Scientist: We want to learn what makes a minibinder better against a molybdenum-pterin binding protein from Oleidesulfovibrio. The target sequence, which may be one domain of the protein, is: METSARNTFSGTVTAVTSSAVQSEVVITTASGNQIVTTITNNSRDRLGIAVGKKATALVKAPFVMLEKAAEPSPTSARNAFAGTVTGTIADEVVTEVNGTLQDGTPVCAVITTASAKKLGVEKGAKFIFFFKAPSPILVMD
The starting design, 82 residues long, is: SEEEKYIKELIKLYEKMLKDPKNFDKYYKKAKKTLKKLKKAIKEGKNEDKYAIILYMFEDVENEDDFLSSLFNLKEFYYYYN

Modelled complex:
Amino acid sequence: METSARNTFSGTVTAVTSSAVQSEVVITTASGNQIVTTITNNSRDRLGIAVGKKATALVKAPFVMLEKAAEPSPTSARNAFAGTVTGTIADEVVTEVNGTLQDGTPVCAVITTASAKKLGVEKGAKFIFFFKAPSPILVMD
Amino acid sequence: SEEEKYIKELIKLYEKMLKDPKNFDKYYKKAKKTLKKLKKAIKEGKNEDKYAIILYMFEDVENEDDFLSSLFNLKEFYYYYN
Repeated sequence: METSARNTFSGTVTAVTSSAVQSEVVITTASGNQIVTTITNNSRDRLGIAVGKKATALVKAPFVMLEKAAEPSPTSARNAFAGTVTGTIADEVVTEVNGTLQDGTPVCAVITTASAKKLGVEKGAKFIFFFKAPSPILVMD
Repeated sequence: SEEEKYIKELIKLYEKMLKDPKNFDKYYKKAKKTLKKLKKAIKEGKNEDKYAIILYMFEDVENEDDFLSSLFNLKEFYYYYN
């Protein structure tokens, strides 16, 4: 699959919980990571979302946030994963942060260079990489 | 500023899409127009560096779900960092 999104999480739909206007969808990856996403009910129906279907969650790099913490805070997003920075690419304004989650999954964030400096982002540093349930988009196999 | 005006309008339209889904298409079309105005205002004001993260959020938007995800993250970014 080719997309502009820098983060991909492929797995199987393991839960769907729907309200009047939107649905929460959980994708479980092969490594056991769970990705929680929120889509409209129209998208749920159009995509044929159901438990047991294969799906991929795509997250754009600017939607991934960083927290300098040993574990996610209680106010963290539904999707929070410990990881280690493997490298950065920066100019004066923005910093692309590349990392690896504990299961080996690559992750990429784009934050301001000011935030990267405040957080101490550098190769080898440990962060929580997080994003909220509405951030991913779903594609079906 | 003009850019901030359009950013706030985008966030308001996103909230309306959630609160009044029967008029979703109306708000959606208006949000797409407002995004064009925002991009134009940023360019004319030579403020691409200031709004770089916001511009990245809306880069290569391909469909409705992509646009909604970008609007949600605009709202979170704006209130988290402002």
How does that design sit on the target?

Colleague: It uses its third and fourth helices and the loop between them. On helix 3, the binder's I53 lies against a greasy patch made by the target's V94, V110, I111 and T112, while Y56 and M57 cover the target's P62. On helix 4, D65 forms a salt bridge with the target's R46, F72 rests on the target's K132 and P134, N73 hydrogen-bonds to the target's S135, and E76 pairs its charge with K132. Bear in mind that the poses and the verdicts on each candidate are all computed; no affinity has been measured.

Scientist: The first candidate is E76Y + F77R, on helix 4. E76 touches the target's K132 and forms a salt bridge with it; F77 has no steady contact. Is the pair deleterious to binding?

Colleague: No, it is predicted to be neutral, so the parent stays as it is. Y76 now touches the target's M65 as well as K132, and R77 hydrogen-bonds to the backbone of P62 and lies along M65. Perhaps these gains only offset the lost salt bridge.

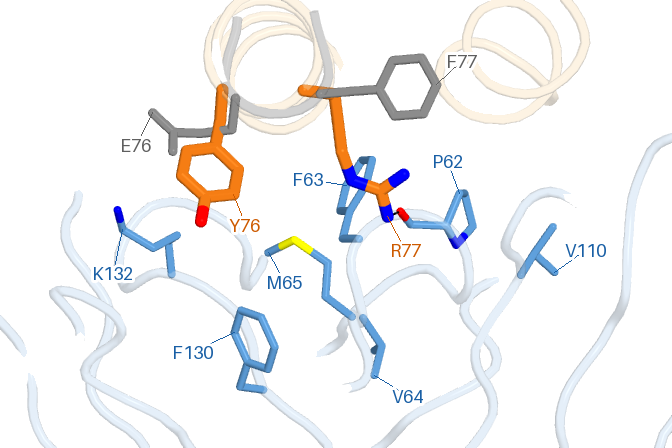
E76Y and F77R, with the old side chains in gray, the new ones in orange and target residues including P62, M65 and K132 in blue. These views use one predicted model apiece and draw its polar contacts as dashes; the discussion ignores those that don't recur across predictions.

Scientist: Next is D49G + L68R + S69A + F77R. D49 on helix 3 touches the target's V93. On helix 4, L68 grazes T40, S69 hydrogen-bonds to the backbone of S135 and lies against I137, and F77 is idle. Would this candidate bind better or worse than the parent?

Colleague: Better, by prediction, and it becomes the parent. G49 only skims V93, and A69 keeps I137 but loses the hydrogen bond. R68 gains one to the backbone of P134, and R77 one to the backbone of P62. Those two polar contacts may outweigh the one given up, though nothing here separates the four edits.

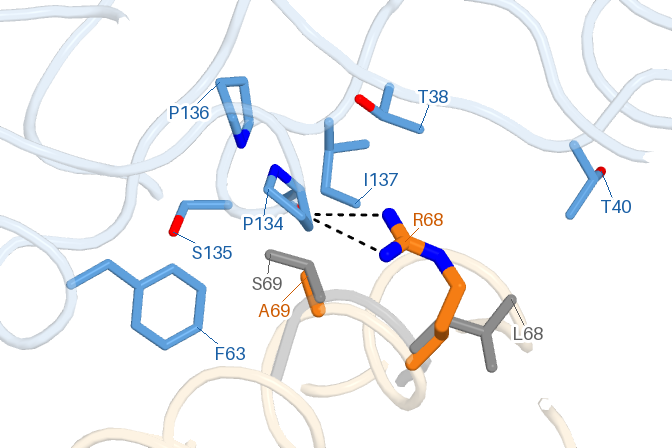
S69A and L68R near the target's T40, P134, S135 and I137.

Scientist: On that parent, take I53M + V61E + F72Y + R77Y. I53 sits against the target's V94, V110 and I111, V61 in the loop grazes K60, F72 covers K132 and P134, and R77 holds the backbone of P62. How's binding affected?

Colleague: Negatively, according to the model, so the parent is kept. The predicted complex is too uncertain to read new contacts from, so they can't explain the result or say which edit does the harm.

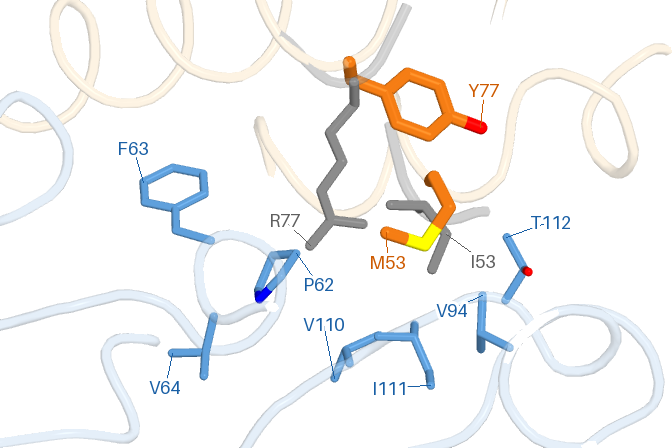
I53M and R77Y, with the target's P62, M65, V94 and V110 among the residues drawn.

Scientist: I53L changes only the shape of a greasy side chain on helix 3. I53 touches the target's V94, V110 and I111. Is the edit deleterious?

Colleague: No, it is predicted to be advantageous, and L53 joins the parent. The leucine lies against P62 and V110, and A69 loses its contact with I137. The listed contacts don't explain the gain, but the edit stands alone, so the credit is its own.

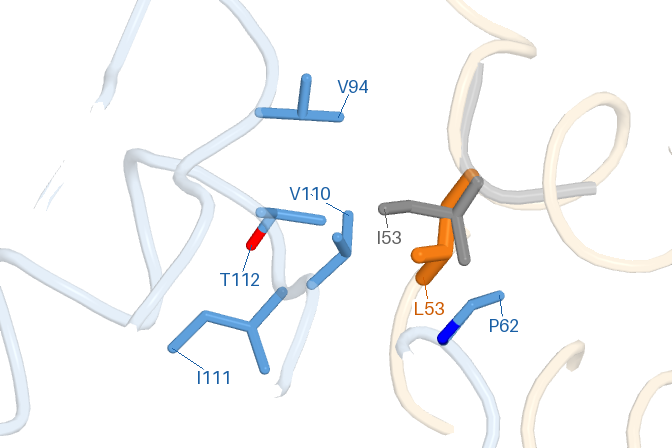
I53L beside the target's P62, V94, V110, I111 and T112.

Scientist: Now Y56L + E76Y. Y56 on helix 3 touches the target's P62, V94 and V110; E76 on helix 4 again has its contact and salt bridge with K132. Better or worse than the parent?

Colleague: Better, the predictions say, and both edits are carried forward. L56 keeps only V94, and M57 loses P62. Y76 touches M65 and K132. A tyrosine ring probably suits the nonpolar M65 better than a charged glutamate does, but the two edits arrive together and can't be credited separately.

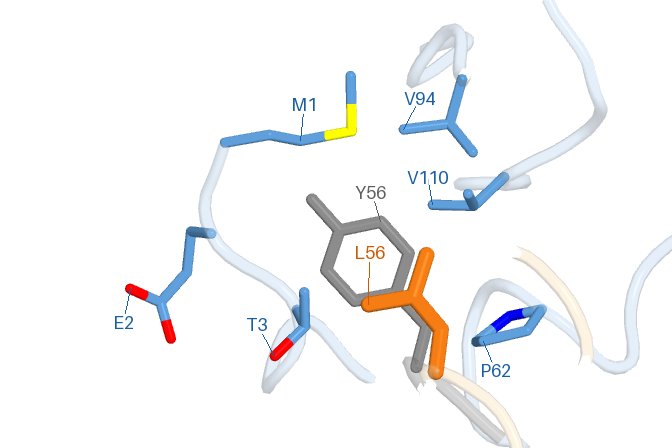
Y56L near the target's P62, V94 and V110.

Scientist: N73I + Y81W stays on helix 4. N73 lies against the target's F63 and hydrogen-bonds to S135, while Y81 grazes M65 and S115. How's binding affected?

Colleague: Very negatively: the candidate is predicted to be far worse, and the parent stands. No dependable placement emerges for either new side chain. One likely factor is that isoleucine's side chain can't hydrogen-bond to S135 as asparagine's does, though Y81W may share the blame.

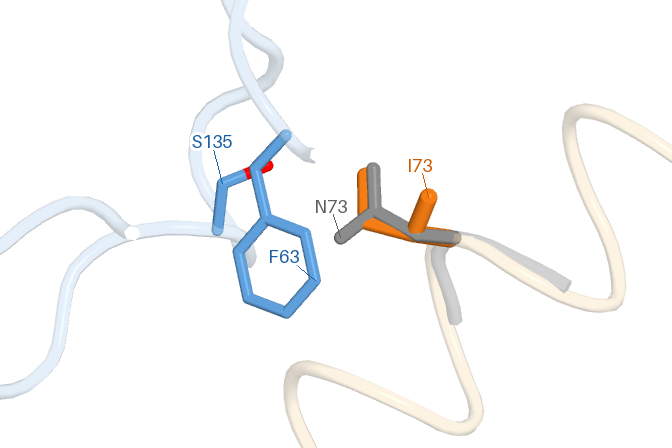
N73I with the target's F63 and S135.

Scientist: D60H + S70D puts a new acid on helix 4. D60, in the loop, grazes the target's S4 and K60; S70 grazes K60 and F63. Is the pair deleterious?

Colleague: Yes, strongly so in the model, and neither edit is kept. Yet the contacts look richer. H60 lies against S4 and makes a backbone hydrogen bond to K60, D70 forms a salt bridge with K60, and so does D66. The one listed loss is E59's backbone hydrogen bond to K60. That hardly explains so large a drop, so the cause stays open.

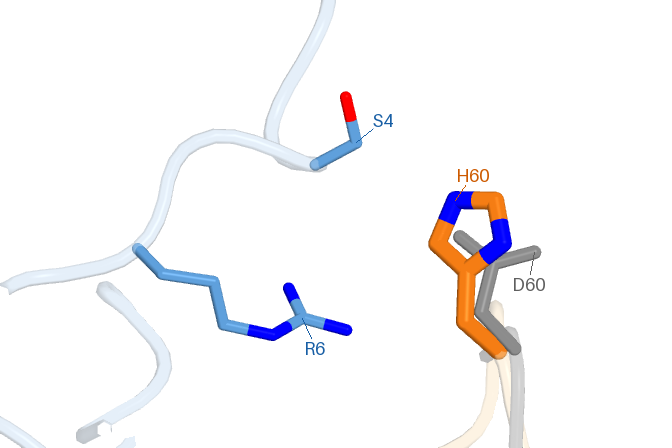
D60H near the target's S4 and R6.

Scientist: L53H + Y76F, then. L53 rests on the target's V110, and Y76 on M65 and K132. Better or worse than the parent?

Colleague: Far worse, by prediction, so the parent is unchanged. H53 still touches V110 and even hydrogen-bonds to its backbone, and F76 touches the same residues as Y76. A polar histidine probably fits this greasy patch poorly, but the tyrosine's lost hydroxyl could matter too.

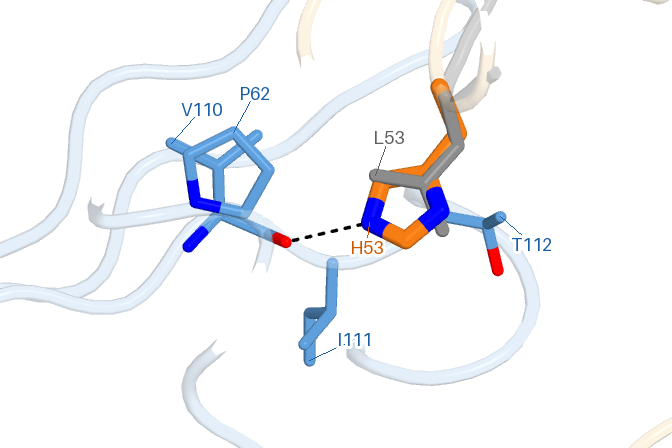
L53H near the target's P62, V110, I111 and T112.

Scientist: E3P + D66E pairs a distant edit with a near one. E3, on helix 1, has no steady contact with the target. D66, on helix 4, grazes K60 and I137. How's binding affected?

Colleague: Positively, the model says, and the parent takes on both. P3 still touches nothing, while E66 now lies against I137, perhaps because glutamate is longer than aspartate. Elsewhere L53 reaches P62, M57 makes a backbone hydrogen bond to K60, and Y81 hydrogen-bonds to the backbone of L66. The share owed to E3P is unknown.

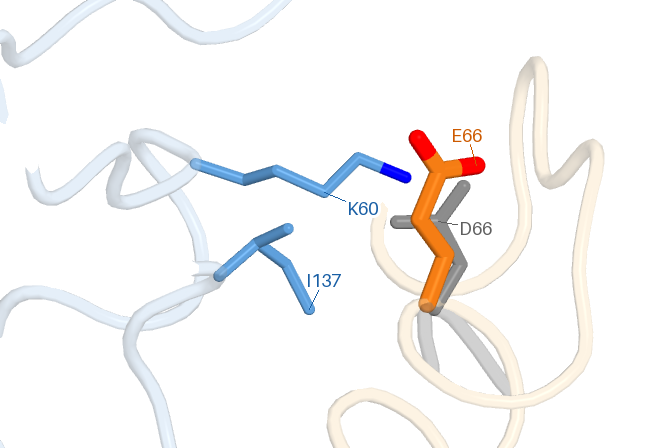
D66E beside the target's K60 and I137.

Scientist: A52P + F58N + E59D + A69E is a broader change. On helix 3, A52 grazes the target's V93 and V94, and F58 grazes K60. E59 in the loop makes a backbone hydrogen bond to K60, and A69 on helix 4 touches S135. Is it deleterious?

Colleague: Yes, severely, as predicted, and the parent holds. The model gives no trustworthy arrangement for the new residues. Proline tends to disrupt a helix, so A52P is a plausible contributor, but four edits together can't be untangled.

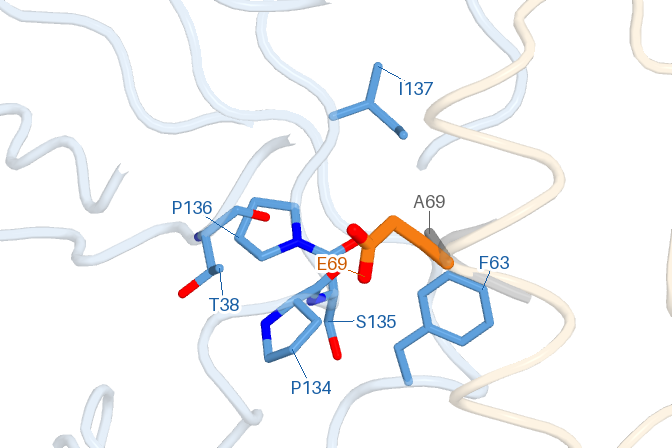
A69E laid onto the earlier design's pose, near the target's F63, S135 and I137.

Scientist: A52K + Y78W revisits helix 3. A52 grazes the target's V93 and V94; Y78, on helix 4, has no steady contact. Would it bind better or worse than the parent?

Colleague: Better, in the predictions, and it becomes the parent. K52 forms a salt bridge with the target's D91 and lies against V94; W78 still touches nothing. R77 gains a hydrogen bond to the backbone of V110, and N82 a backbone hydrogen bond to S115, while L53 loses P62 and M57 loses its bond to K60. The lysine's opposite charge to D91 is the likeliest help, though Y78W comes with it.

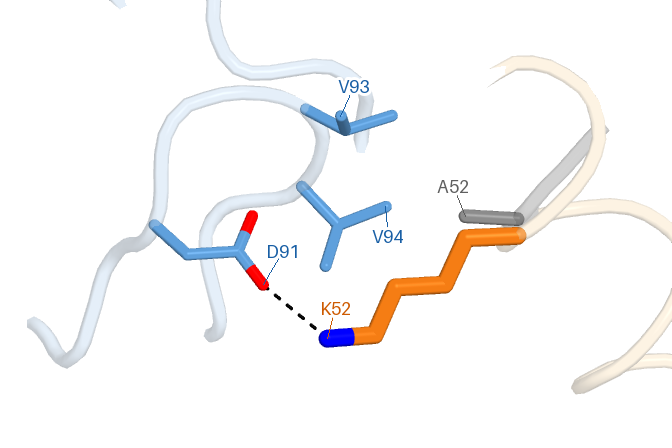
A52K with the target's D91, V93 and V94.

Scientist: L56F + F72I swaps an aromatic in on one helix and out on the other. L56 grazes the target's P62, V94 and V110; F72 covers K132 and P134. How's binding affected?

Colleague: Badly: it is predicted to be far worse, and the parent stays. F56 rests more firmly on P62 and V110, and A69 picks up F63. But I72 keeps only P134, Y81 loses F130 and its hydrogen bond to the backbone of L66, and N82 loses S115. Replacing the broad ring at 72 may be costly, though the pair doesn't prove it.

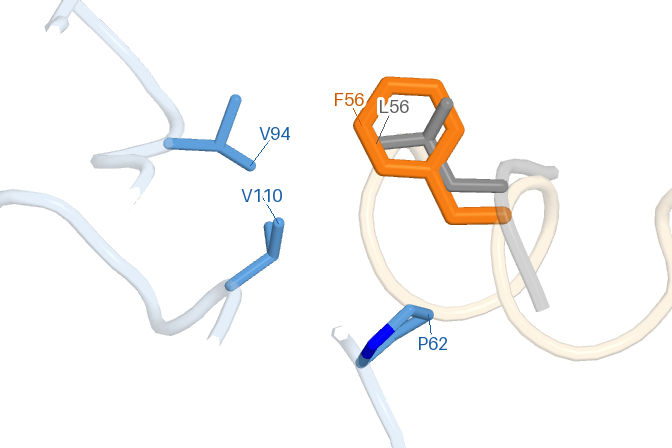
L56F near the target's P62, V94 and V110.

Scientist: N47Q is a single edit in the loop before helix 3, where N47 has no steady contact with the target. Is it deleterious?

Colleague: No, it is predicted to be neutral, and the parent keeps N47. Q47 touches nothing either. Swapping one uncharged amide for a slightly longer one, away from the target, plausibly changes little.

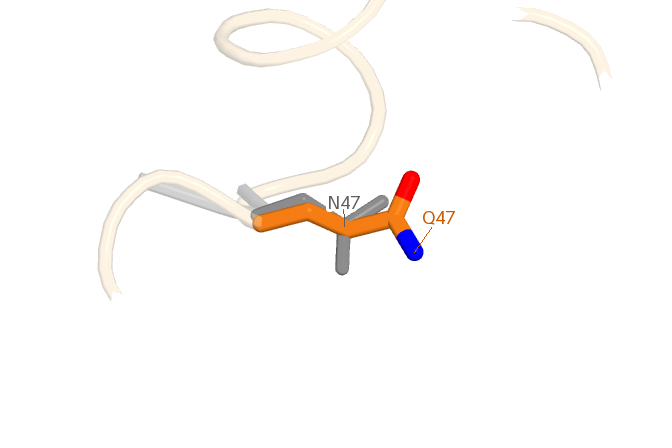
N47Q, with no target residue close enough to be drawn.

Scientist: A69S + Y76E brings back two earlier kinds of side chain on helix 4. A69 touches the target's S135; Y76 lies against M65 and K132. Better or worse than the parent?

Colleague: Worse, by prediction, so neither is adopted. S69 does hydrogen-bond to the backbone of S135, E76 regains its salt bridge with K132, and D60 touches S4. Against that, E76 loses M65, Y81 loses M65 too, and R77 loses its hydrogen bonds to the backbones of V64 and V110. Those losses probably outweigh the gains, but the pair leaves each edit's share unclear.

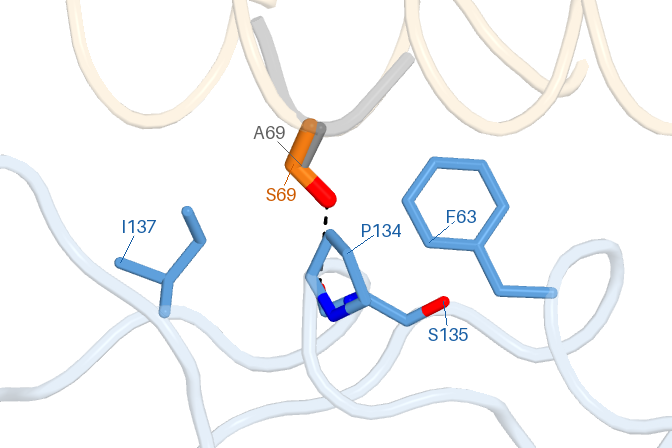
A69S near the target's F63, P134, S135 and I137.

Scientist: K52V + F72W + N73G + Y81V touches both helices. K52 has its salt bridge with the target's D91 and its contact with V94. F72 covers K132 and P134, N73 has F63 and S135, and Y81 lies against M65 and F130 and hydrogen-bonds to the backbone of L66. How's binding affected?

Colleague: Very negatively, in the model: far worse, with the parent retained. V52 keeps V94 but can't pair with D91. W72 holds the same residues as F72. G73 merely brushes F63, and V81 merely brushes M65. L53 gains I111 and T112, and N47 gains V93, while R68 loses T40, A69 loses S135 and P21 loses V21. The lost polar contacts probably hurt, with no way to rank the four edits.

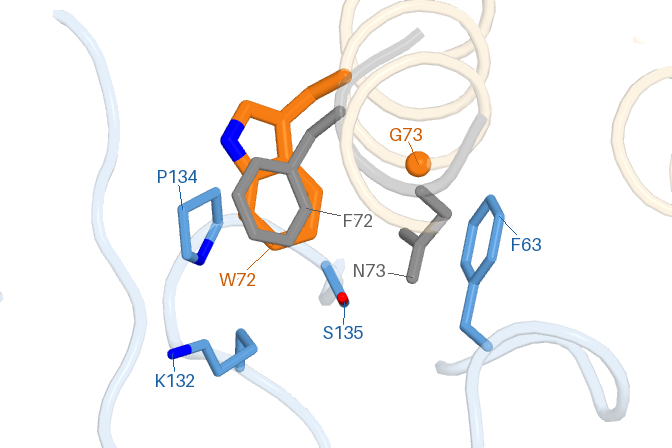
F72W and N73G with the target's F63, K132, P134 and S135.

Scientist: What about Y76E on its own? Y76 still lies against the target's M65 and K132. Is it deleterious?

Colleague: Yes, it is predicted to be deleterious, and Y76 remains in the parent. E76 recovers the salt bridge with K132 but gives up M65. Y81 also loses M65, and R77 loses the backbones of V64 and V110. With no other edit present, the harm belongs to this one. A charged side chain is probably a poorer neighbour for M65 than a tyrosine ring.

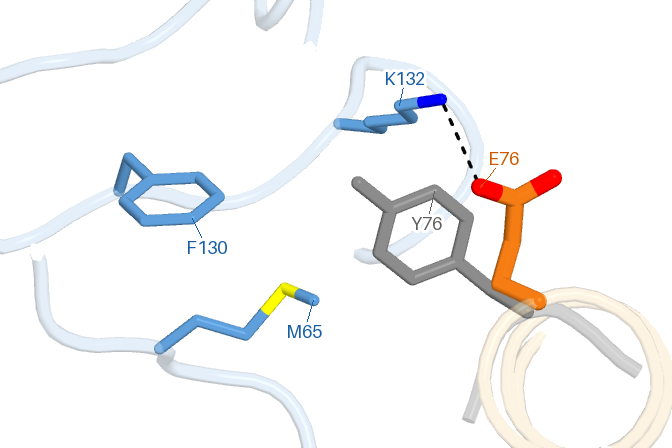
Y76E with the target's M65, F130 and K132.

Scientist: F72I + N73W changes two neighbours on helix 4. F72 covers the target's K132 and P134; N73 touches F63 and hydrogen-bonds to S135. Better or worse than the parent?

Colleague: Far worse, the predictions say, and the parent is untouched. The modelled complex is too unsure to give new contacts. Tryptophan is much bulkier than asparagine and may not fit there, but F72I could be equally to blame.

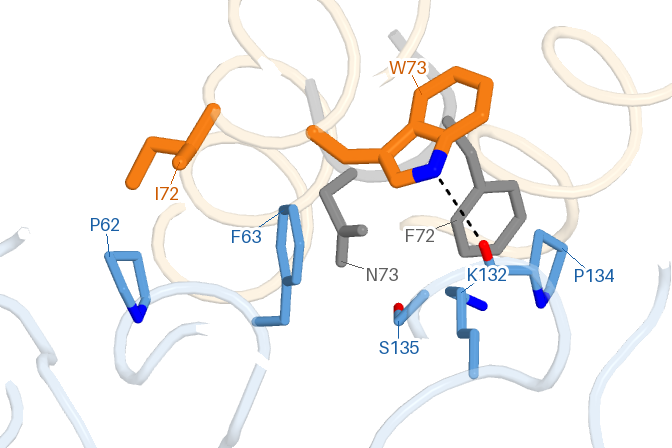
N73W and F72I near the target's F63, K132, P134 and S135.

Scientist: E66R + Y76P, also on helix 4. E66 lies against the target's I137, and Y76 against M65 and K132. How's binding affected?

Colleague: Very negatively, by prediction, so the parent stays. Again the model can't place the new side chains reliably. A proline within helix 4 could well disturb it, and R66 would bring a positive charge near the target's K60; the two effects can't be separated.

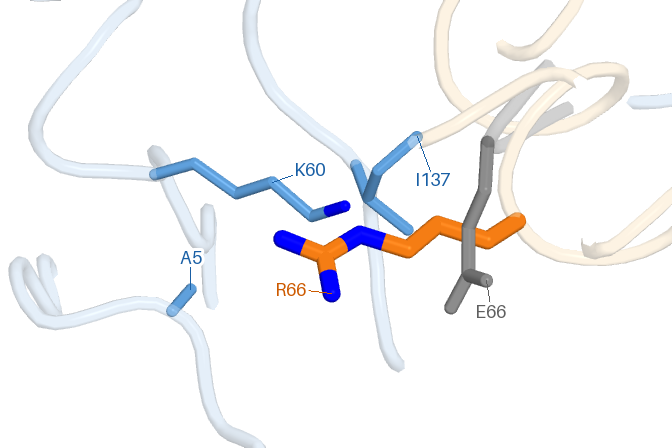
E66R laid onto the earlier design's pose, near the target's A5, K60 and I137.

Scientist: E48N + K50L sits at the start of helix 3 and the loop before it. Neither E48 nor K50 has a steady contact with the target. Is the pair deleterious?

Colleague: No, it is predicted to be advantageous, and both edits enter the parent. N48 now skims V93 and L50 skims T112. Nearby, N47 touches V93 and L53 reaches I111 and T112. P21 loses V21, and R77 loses its hydrogen bonds to the backbones of V64 and V110. Greasy contact around L53 may be what helps, though neither edit is tested alone.

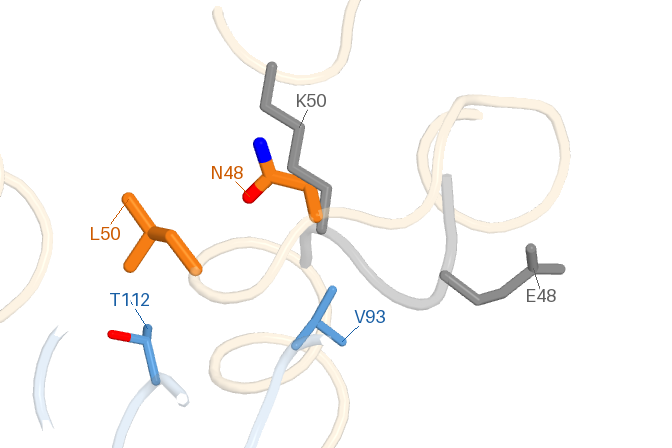
E48N and K50L near the target's V93 and T112, with the old binder laid onto the new pose.

Scientist: So which design is the overall best, and how does it compare with the start?

Colleague: It is the parent as it now stands, predicted to be far better than the starting design, with a confidently modelled interface.
The final sequence is: SEPEKYIKELIKLYEKMLKDPKNFDKYYKKAKKTLKKLKKAIKEGKNNGLYKLILLMFEDVENEDEFRASLFNLKYRWYYYN

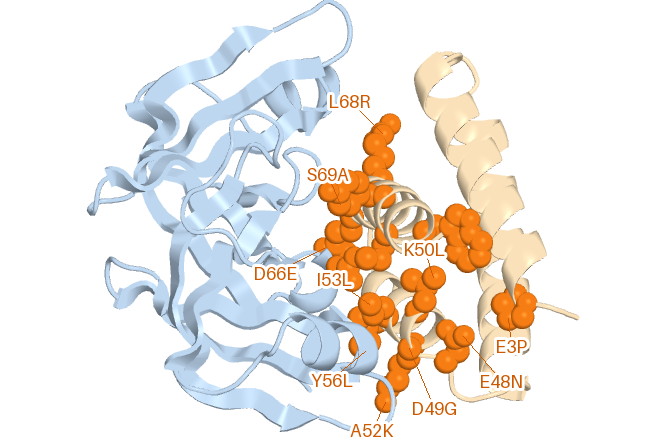
The whole final complex, target in pale blue and binder in pale orange, with the side chains that differ from the start shown as orange spheres.

Scientist: What does this target want from a binder?

Colleague: On helix 3, the predictions favor a greasy side chain at 53, facing the target's V94, V110, I111 and T112. Leucine beats isoleucine there in a clean comparison, while histidine and methionine appear only in losing combinations. Leucine also serves at 56, though it arrives with another edit. At 52, lysine suits the target's acidic D91, with the same caution.

On helix 4, position 76 has the clearest lesson: in the later parent, tyrosine is favored over glutamate, even though glutamate forms a salt bridge with K132. Keep phenylalanine at 72, over K132 and P134, and asparagine at 73, by F63 and S135. Every replacement tried at either position falls in a losing combination, so the support is consistent but indirect. A small alanine at 69 and an acid at 66 look sensible on the same kind of evidence. Arginine at 77 can hydrogen-bond to the target's backbone, but its own share is never isolated. D65, which meets S43 and R46, and M57, which meets K60, P62 and F63, are never varied, so their importance is only inferred from their contacts.

As for what to avoid, the predictions disfavor polar histidine in the greasy patch and proline inside helices 3 and 4, though each is seen only alongside other edits. And don't judge a candidate by its contacts alone: D60H + S70D gains salt bridges to K60 and is still predicted to be far worse.